# Nanobody design against a gammaproteobacterial Hpt domain-containing protein

The binder covers a helical surface of an Hpt domain-containing protein from Gammaproteobacteria, where alanines and leucines lie among acidic and other polar side chains.

Target sequence: MTELSPRAQVLQAQLLRRYLDSIPEKLTQLADAWAVVQASAWSADSLARLKTPVHRLAGSAGSYGLEEVGLAARTLDASLKVSGPTPEQQDEIEQQLETLLCALAVAQKKT

Starting nanobody (VHH): QVQLQESGGGLVQPGGSLRLSCAASGTTFSSLLSGWYRQAPGKERELVASIISDDRTIYAESVEGRFTISRDNVKNTLYLQMNSLKPEDTAMYYCRDIMASSWGQGTQVTVSS

In silico complex, binder last:
């Protein structure tokens, strides 16, 4: 039986609310990084810049109960380990990014 | 789901200008990321320009300084102003919103003397 005290429950809800309130900034950061990947023809520097916010989401979303965000972020994070992705890998990354953005948008609406 | 239709292409001489339009049907453009892409025969589709949220624009190096992307939220329309056109800009042009599910038919731009 893992029951939080009333005070711990309030703190957990406050932390979740702050995390949810940050989603618009996270969406903008991801969209910007993605646009730069495309504009640079998939340069290594641009992929590294995209990976950073994706990796943070992969590490944090599950702690806030955002399982769909976490799964999408971990999936994309793994795909971004590849240097110089092939056209097929690029299509997969695009689809995984779209999935992550949709999951974040859905989580945002749950406030 | 947003459905997008491109227009405004045509035949122009080098140095000329065109303005492409992309009308959204259904709901509005997402406020997140919209862009113009192009594909020349035998080449991969490439990003031309993106607009992120309300105020960040990003351009491919080959078009920077010559093309301008903009969005009119009242008309629910994305634009690409293309100036100083070159033969290398000849391609089929597509618009896309990050939340869209498919590519449209595109609009052809041909730059030749």
């Amino acid at each position: 039986m893992t029951e939080l005290s009333p005070r711990a429950q309030v703190l957990q809800a406050q932390l979740l609310r702050r995390y949810l309130d940050s989603i618009p900034e996270k969406l903008t950061q991801l969209a910007d990084a993605w646009a730069v990947v495309q504009a640079s023809a998939w340069s290594a520097d641009s992929l590294a810049r995209l990976k950073t916010p994706v990796h943070r989401l992969a590490g944090s979303a599950g702690s806030y109960g955002l399982e769909e965000v976490g799964l999408a972020a971990r999936t994309l994070d793994a795909s971004l380990k590849v240097s110089g992705p092939t056209p097929e890998q690029q299509d997969e990354i695009e689809q995984q990014l779209e999935t992550l953005l949709c999951a974040l948008a859905v989580a945002q609406k749950k406030t | 789901q947003v459905q997008l239709q491109e227009s405004g292409g045509g035949l122009v001489q080098p140095g000329g200008s065109l303005r492409l339009s992309c009308a959204a049907s259904g709901t509005t453009f997402s406020s997140l990321l919209s862009g113009w892409y192009r594909q020349a025969p035998g080449k991969e589709r490439e990003l031309v320009a993106s607009i992120i949220s309300d105020d960040r624009t990003i351009y491919a190096e080959s078009v920077e300084g010559r093309f301008t992307i903009s969005r009119d939220n009242v008309k629910n329309t994305l634009y690409l102003q293309m100036n100083s056109l070159k033969p290398e800009d000849t391609a089929m042009y597509y618009c896309r919103d990050i939340m869209a599910s498919s590519w449209g038919q595109g609009t052809q731009v041909t730059v030749s003397s």

Numbering is sequential along each chain and follows no antibody scheme. Mutations are always in the binder. All structures are predicted, and every outcome comes from comparing modelled interfaces, with nothing measured.

1. Leucine 33 to isoleucine in CDR1 is paired with arginine 96 to proline in CDR3. Leu33 rests on target Ala31, and Arg96 forms salt bridges with target Glu94 and Glu98. The variant is dropped, predicted to bind far worse than the starting design, which remains the incumbent. No reliable pose emerges; lost charge pairing or proline's backbone constraint may be responsible.

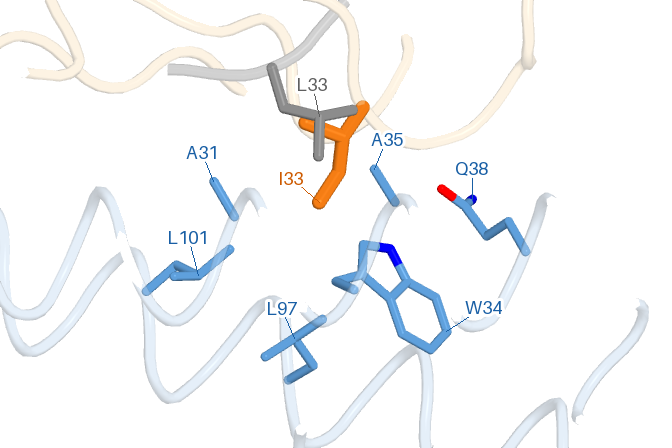
Leucine 33 to isoleucine, with the old side chain gray, the new one orange, and target residues including Ala31 and Trp34 blue. Throughout, dashed lines are the polar contacts of just the one model drawn; a bond that most other predictions lack is treated as absent in the text.

2. Leucine 32 to alanine and leucine 33 to glycine in CDR1 accompany isoleucine 58 to valine in CDR2. Leu32 contacts target Leu27, Ala31 and Leu101, Leu33 target Ala31, and Ile58 target Ala35. Predicted affinity comes out ahead, making this the incumbent. Ala32 only grazes the target, Gly33 has no stable contact, and Val58 meets target Ala35 and Val36. Binder Ile98 trades target Glu98 for Ala31, binder Met99 gains target Leu101, and binder Ser53 loses its hydrogen bond to target Thr28. Smaller side chains may let the helix settle more comfortably.

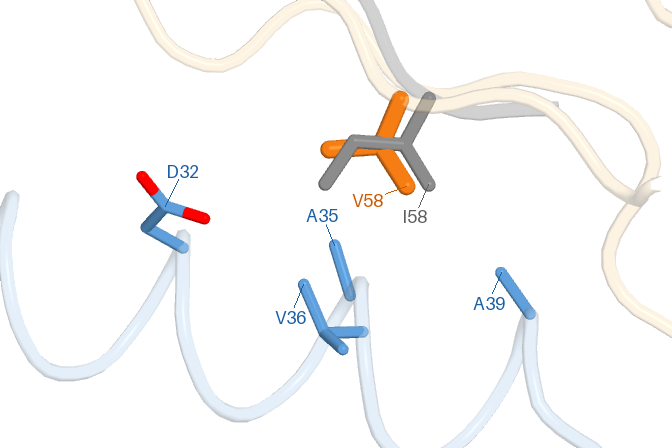
Isoleucine 58 to valine, beside target Ala35, Val36 and Ala39.

3. This variant combines alanine 32 to tryptophan, arginine 56 to tryptophan in CDR2, and isoleucine 98 to lysine in CDR3. Ala32 grazes target Leu27 and Ala31, Arg56 pairs with target Asp32, and Ile98 contacts target Ala31, Trp34 and Leu101. Modelled binding is greatly diminished. Placement is uncertain, plausibly through added bulk, a lost salt bridge or charge against a nonpolar patch.

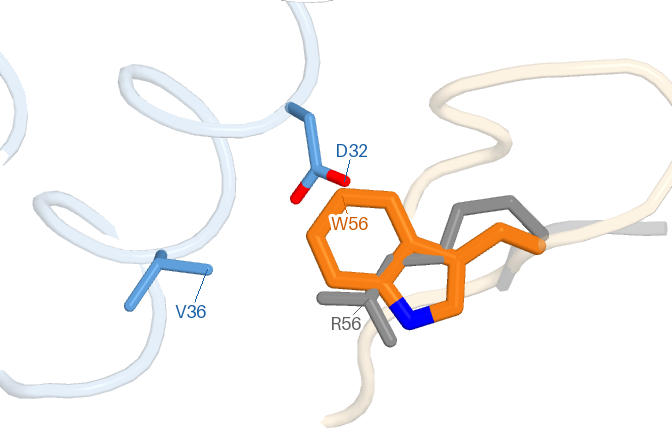
Arginine 56 to tryptophan, overlaid on the incumbent's pose near target Asp32 and Val36.

4. Isoleucine 52 to methionine in CDR2 comes with arginine 96 to tyrosine. Ile52 lies against target Ala31 and Asp32, while Arg96 pairs with target Glu94 and Glu98. Expected to bind far worse, the variant is discarded. It has no dependable pose. Tyrosine cannot replace the salt bridges, though methionine may also contribute.

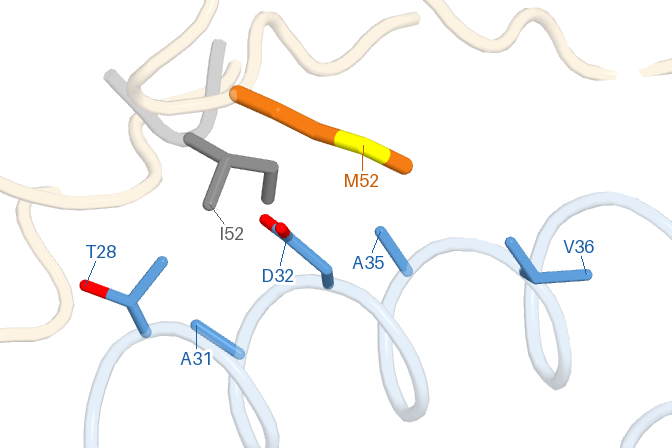
Isoleucine 52 to methionine, beside target Ala31, Asp32 and Ala35.

5. Isoleucine 52 to leucine alone moves the branch point of a side chain touching target Ala31 and Asp32. Computed affinity comes out ahead, and the variant becomes the incumbent. Leu52 keeps the Asp32 contact, binder Ser53 gains a backbone hydrogen bond to that aspartate, and binder Ala32 meets target Thr28. This rearrangement apparently outweighs its costs: binder Arg56 loses its salt bridge, binder Val58 leaves target Ala35, and framework Glu44 approaches the like-charged target Asp91.

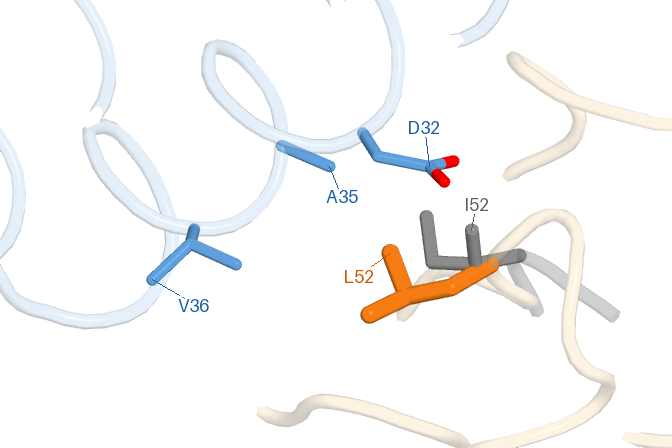
Isoleucine 52 to leucine near target Asp32, Ala35 and Val36, with the old binder overlaid on the new pose.

6. Valine 58 to isoleucine restores the starting residue at a position now touching target Ala39. Predicted binding is diminished, so valine stays. Ile58 reaches target Ala35, Val36 and Ala39, and these broader contacts do not explain the loss.

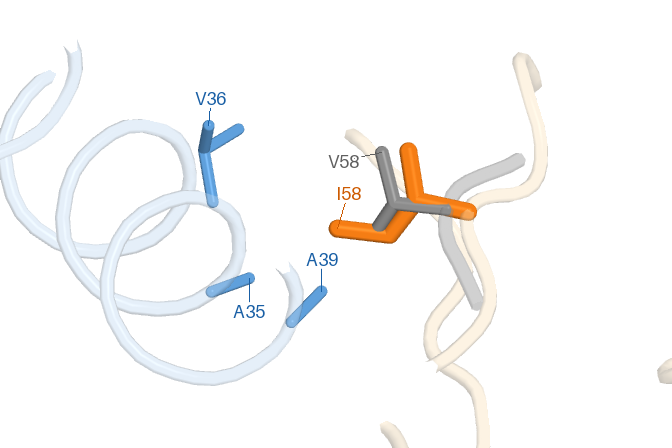
Valine 58 to isoleucine, facing target Ala35, Val36 and Ala39.

7. Glycine 33 to valine joins leucine 52 to glycine. Gly33 skims target Ala31, and Leu52 rests on target Asp32. This variant is dropped, with far worse predicted binding. No clear pose is found; valine may crowd the helix while glycine removes useful packing.

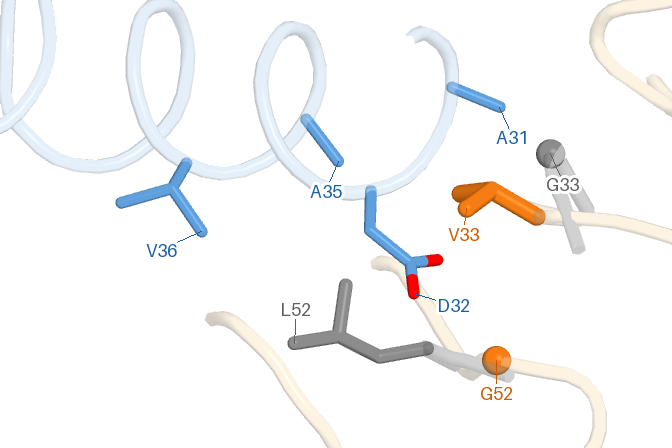
Leucine 52 to glycine and glycine 33 to valine, overlaid on the incumbent's pose near target Ala31 and Asp32.

8. The mutations are serine 31 to methionine and alanine 32 to isoleucine in CDR1, plus serine 53 to isoleucine in CDR2. Ala32 contacts target Thr28, which Ser31 brushes, and Ser53 makes backbone and side-chain hydrogen bonds to target Asp32. Modelled affinity falls far behind the incumbent's. With placement unresolved, crowding and the missing hydroxyl are both possible causes.

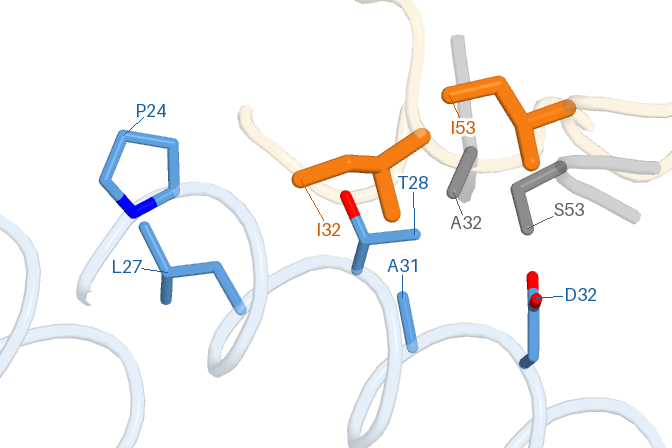
Alanine 32 and serine 53 each to isoleucine, overlaid on the incumbent's pose near target Thr28 and Asp32.

9. Serine 53 to asparagine changes only the residue hydrogen-bonded to target Asp32. Predicted binding is sharply diminished, and no trustworthy pose results. Asparagine can also donate hydrogen bonds, so its longer reach or different geometry probably fits poorly.

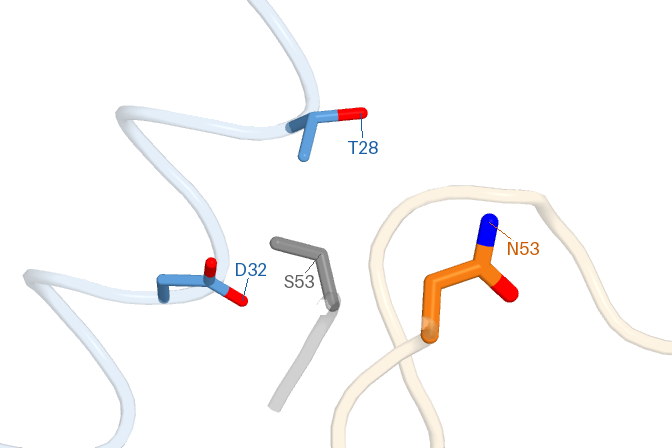
Serine 53 to asparagine, overlaid on the incumbent's pose near target Thr28 and Asp32.

10. Serine 53 to glycine removes the side chain that bonds to target Asp32. The variant is set aside, computed to bind far worse. Its placement is uncertain too. Bulk cannot be the cause here, which points to the lost hydroxyl or a looser loop.

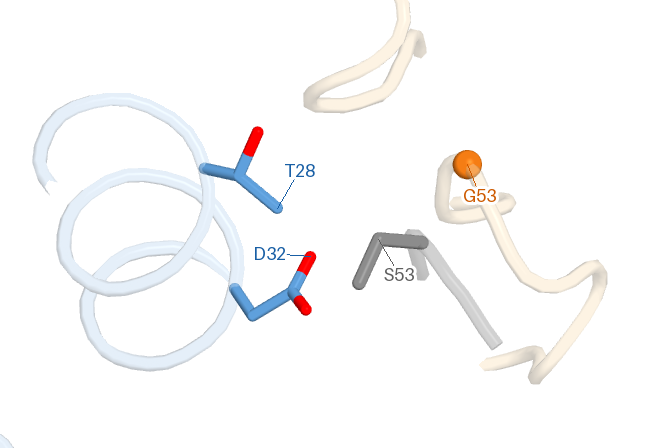
Serine 53 to glycine, overlaid on the incumbent's pose near target Thr28 and Asp32.

11. Serine 31 to isoleucine accompanies serine 53 to alanine. Ser31 brushes target Thr28, and Ser53 bonds to target Asp32. Expected affinity comes out far behind. Ile31 finds no lasting contact, and Ala53 keeps only the backbone hydrogen bond, although binder Val58 regains target Ala35. The missing hydroxyl is a likely cause, but is not isolated here.

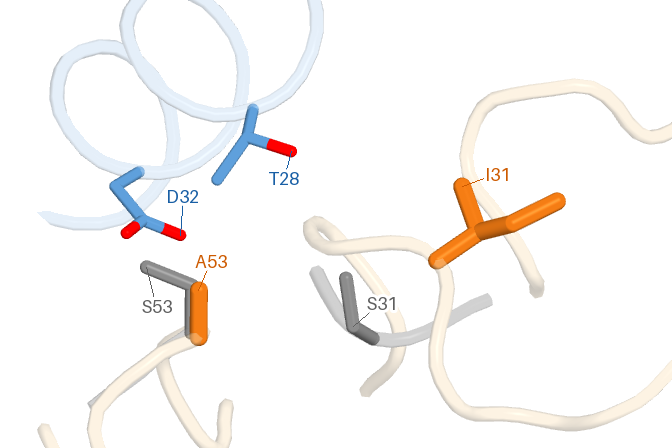
Serine 53 to alanine and serine 31 to isoleucine, beside target Thr28 and Asp32.

12. CDR2 takes leucine 52 to glutamate, serine 53 to asparagine and tyrosine 59 to serine. Leu52 and Ser53 engage target Asp32, while Tyr59 lightly touches target Ala39. Computed binding is greatly diminished, with no settled pose. The asparagine is costly alone, and glutamate may add repulsion from the aspartate.

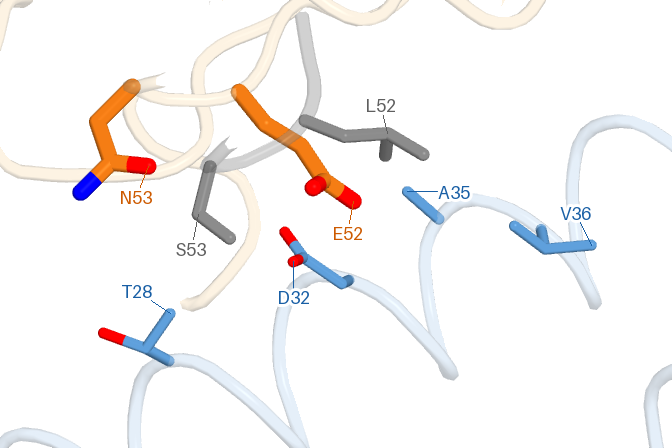
Leucine 52 to glutamate and serine 53 to asparagine, overlaid on the incumbent's pose near target Thr28 and Asp32.

13. Serine 50 to aspartate in CDR2 comes with valine 58 to leucine and isoleucine 98 to aspartate. Ser50 grazes target Ala35, Val58 contacts target Ala39, and Ile98 lies on target Ala31 and Leu101. The variant is dropped, predicted to bind far worse. It cannot be placed reliably, perhaps because carboxylates are costly to bury against nonpolar residues.

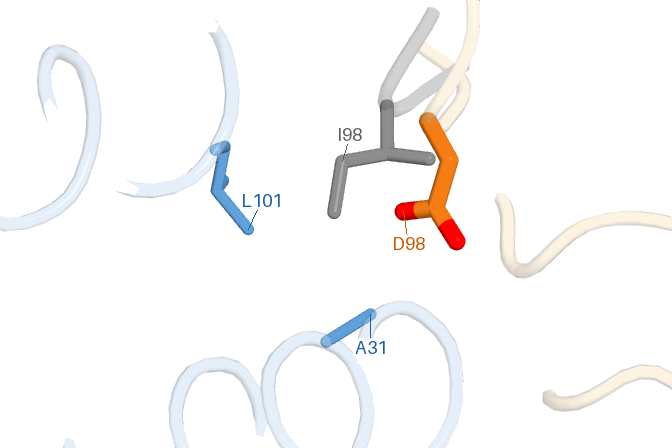
Isoleucine 98 to aspartate, overlaid on the incumbent's pose near target Ala31 and Leu101.

14. This variant carries glycine 33 to leucine, serine 53 to threonine and isoleucine 98 to phenylalanine. Gly33 skims target Ala31, Ser53 bonds to target Asp32, and Ile98 contacts target Ala31 and Leu101. Predicted affinity trails the incumbent's by far, and the pose is doubtful. Threonine retains a hydroxyl, so added bulk at any of these positions may be responsible.

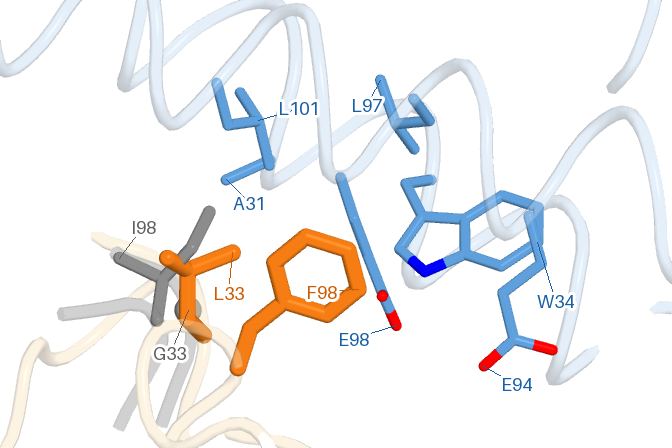
Isoleucine 98 to phenylalanine and glycine 33 to leucine, beside target Ala31, Trp34 and Leu101.

15. CDR3 takes isoleucine 98 to valine and methionine 99 to leucine. Ile98 rests on target Ala31 and Leu101, while Met99 just reaches target Ala105. Modelled binding is enhanced, and both mutations pass into the incumbent. Val98 only brushes target Leu101, while Leu99 settles against target Leu27 and Ala31. Shifting the packing to position 99 may suit this nonpolar patch, though neither mutation is tested alone.

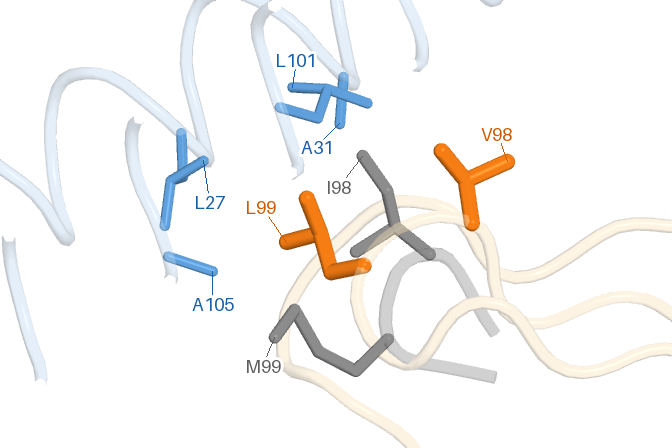
Isoleucine 98 to valine and methionine 99 to leucine, facing target Leu27, Ala31 and Leu101.

16. Alanine 32 to valine joins serine 53 to asparagine and tyrosine 59 to glutamine. Ala32 contacts target Thr28, Ser53 bonds to target Asp32, and Tyr59 grazes target Ala39. Expected to bind far worse, the variant is discarded. Val32 adds target Ala31, which binder Leu99 loses, and Gln59 remains marginal. Asn53 touches target Thr28 but keeps only the backbone bond to target Asp32, again suggesting that serine's side-chain bond matters.

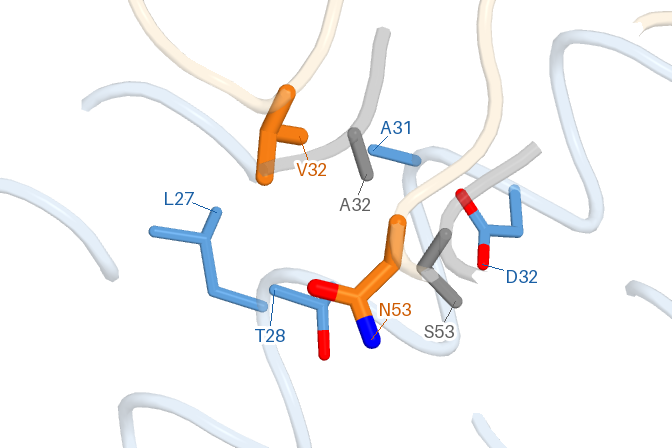
Alanine 32 to valine and serine 53 to asparagine, beside target Thr28, Ala31 and Asp32.

17. Glycine 33 to leucine, leucine 52 to arginine and serine 53 to isoleucine come together. Gly33 skims target Ala31, and the other two engage target Asp32. Predicted binding is greatly diminished, without a convincing pose. Arginine could in principle pair with the aspartate, but crowding and the lost hydroxyl probably dominate.

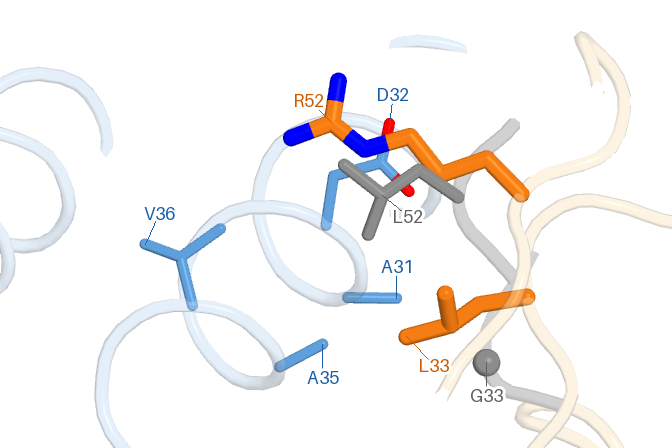
Leucine 52 to arginine and glycine 33 to leucine, overlaid on the incumbent's pose near target Ala31 and Asp32.

The best design overall is variant 15, which has a confidently modelled interface and is predicted to bind far better than the start. It carries Ala32, Gly33, Leu52, Val58, Val98 and Leu99.

Final sequence: QVQLQESGGGLVQPGGSLRLSCAASGTTFSSAGSGWYRQAPGKERELVASILSDDRTVYAESVEGRFTISRDNVKNTLYLQMNSLKPEDTAMYYCRDVLASSWGQGTQVTVSS

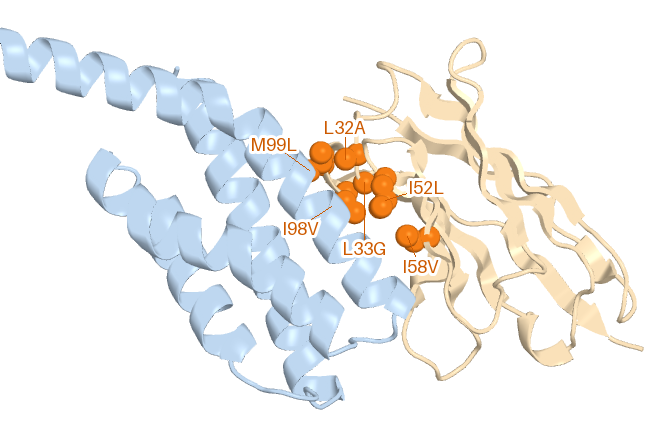
The final complex, with the target pale blue, the binder pale orange and side chains that differ from the start as orange spheres.

The predictions favor a binder that meets target Asp32 with leucine at 52 for packing and serine at 53 for hydrogen bonds, and that covers target Ala35 and Ala39 with valine at 58. Single mutations support each of these choices. Combined mutations also favor small residues at binder positions 32 and 33, near target Thr28 and Ala31, and valine at 98 beside a leucine at 99 that covers target Leu27 and Ala31.

Binder Arg96 supplies a positive charge for target Glu98. In the framework, Tyr37 hydrogen-bonds to target Gln38, and Leu47 lies against target Ala35, Gln38 and Ala39, though neither is varied.

The predictions weigh most clearly against replacing binder Ser53. Less directly, they disfavor removing Arg96, enlarging positions 31 to 33, and placing charge at 50, 52 or 98. Modest, closely fitting side chains generally fare best in these models, and extra contacts alone do not mean better predicted binding.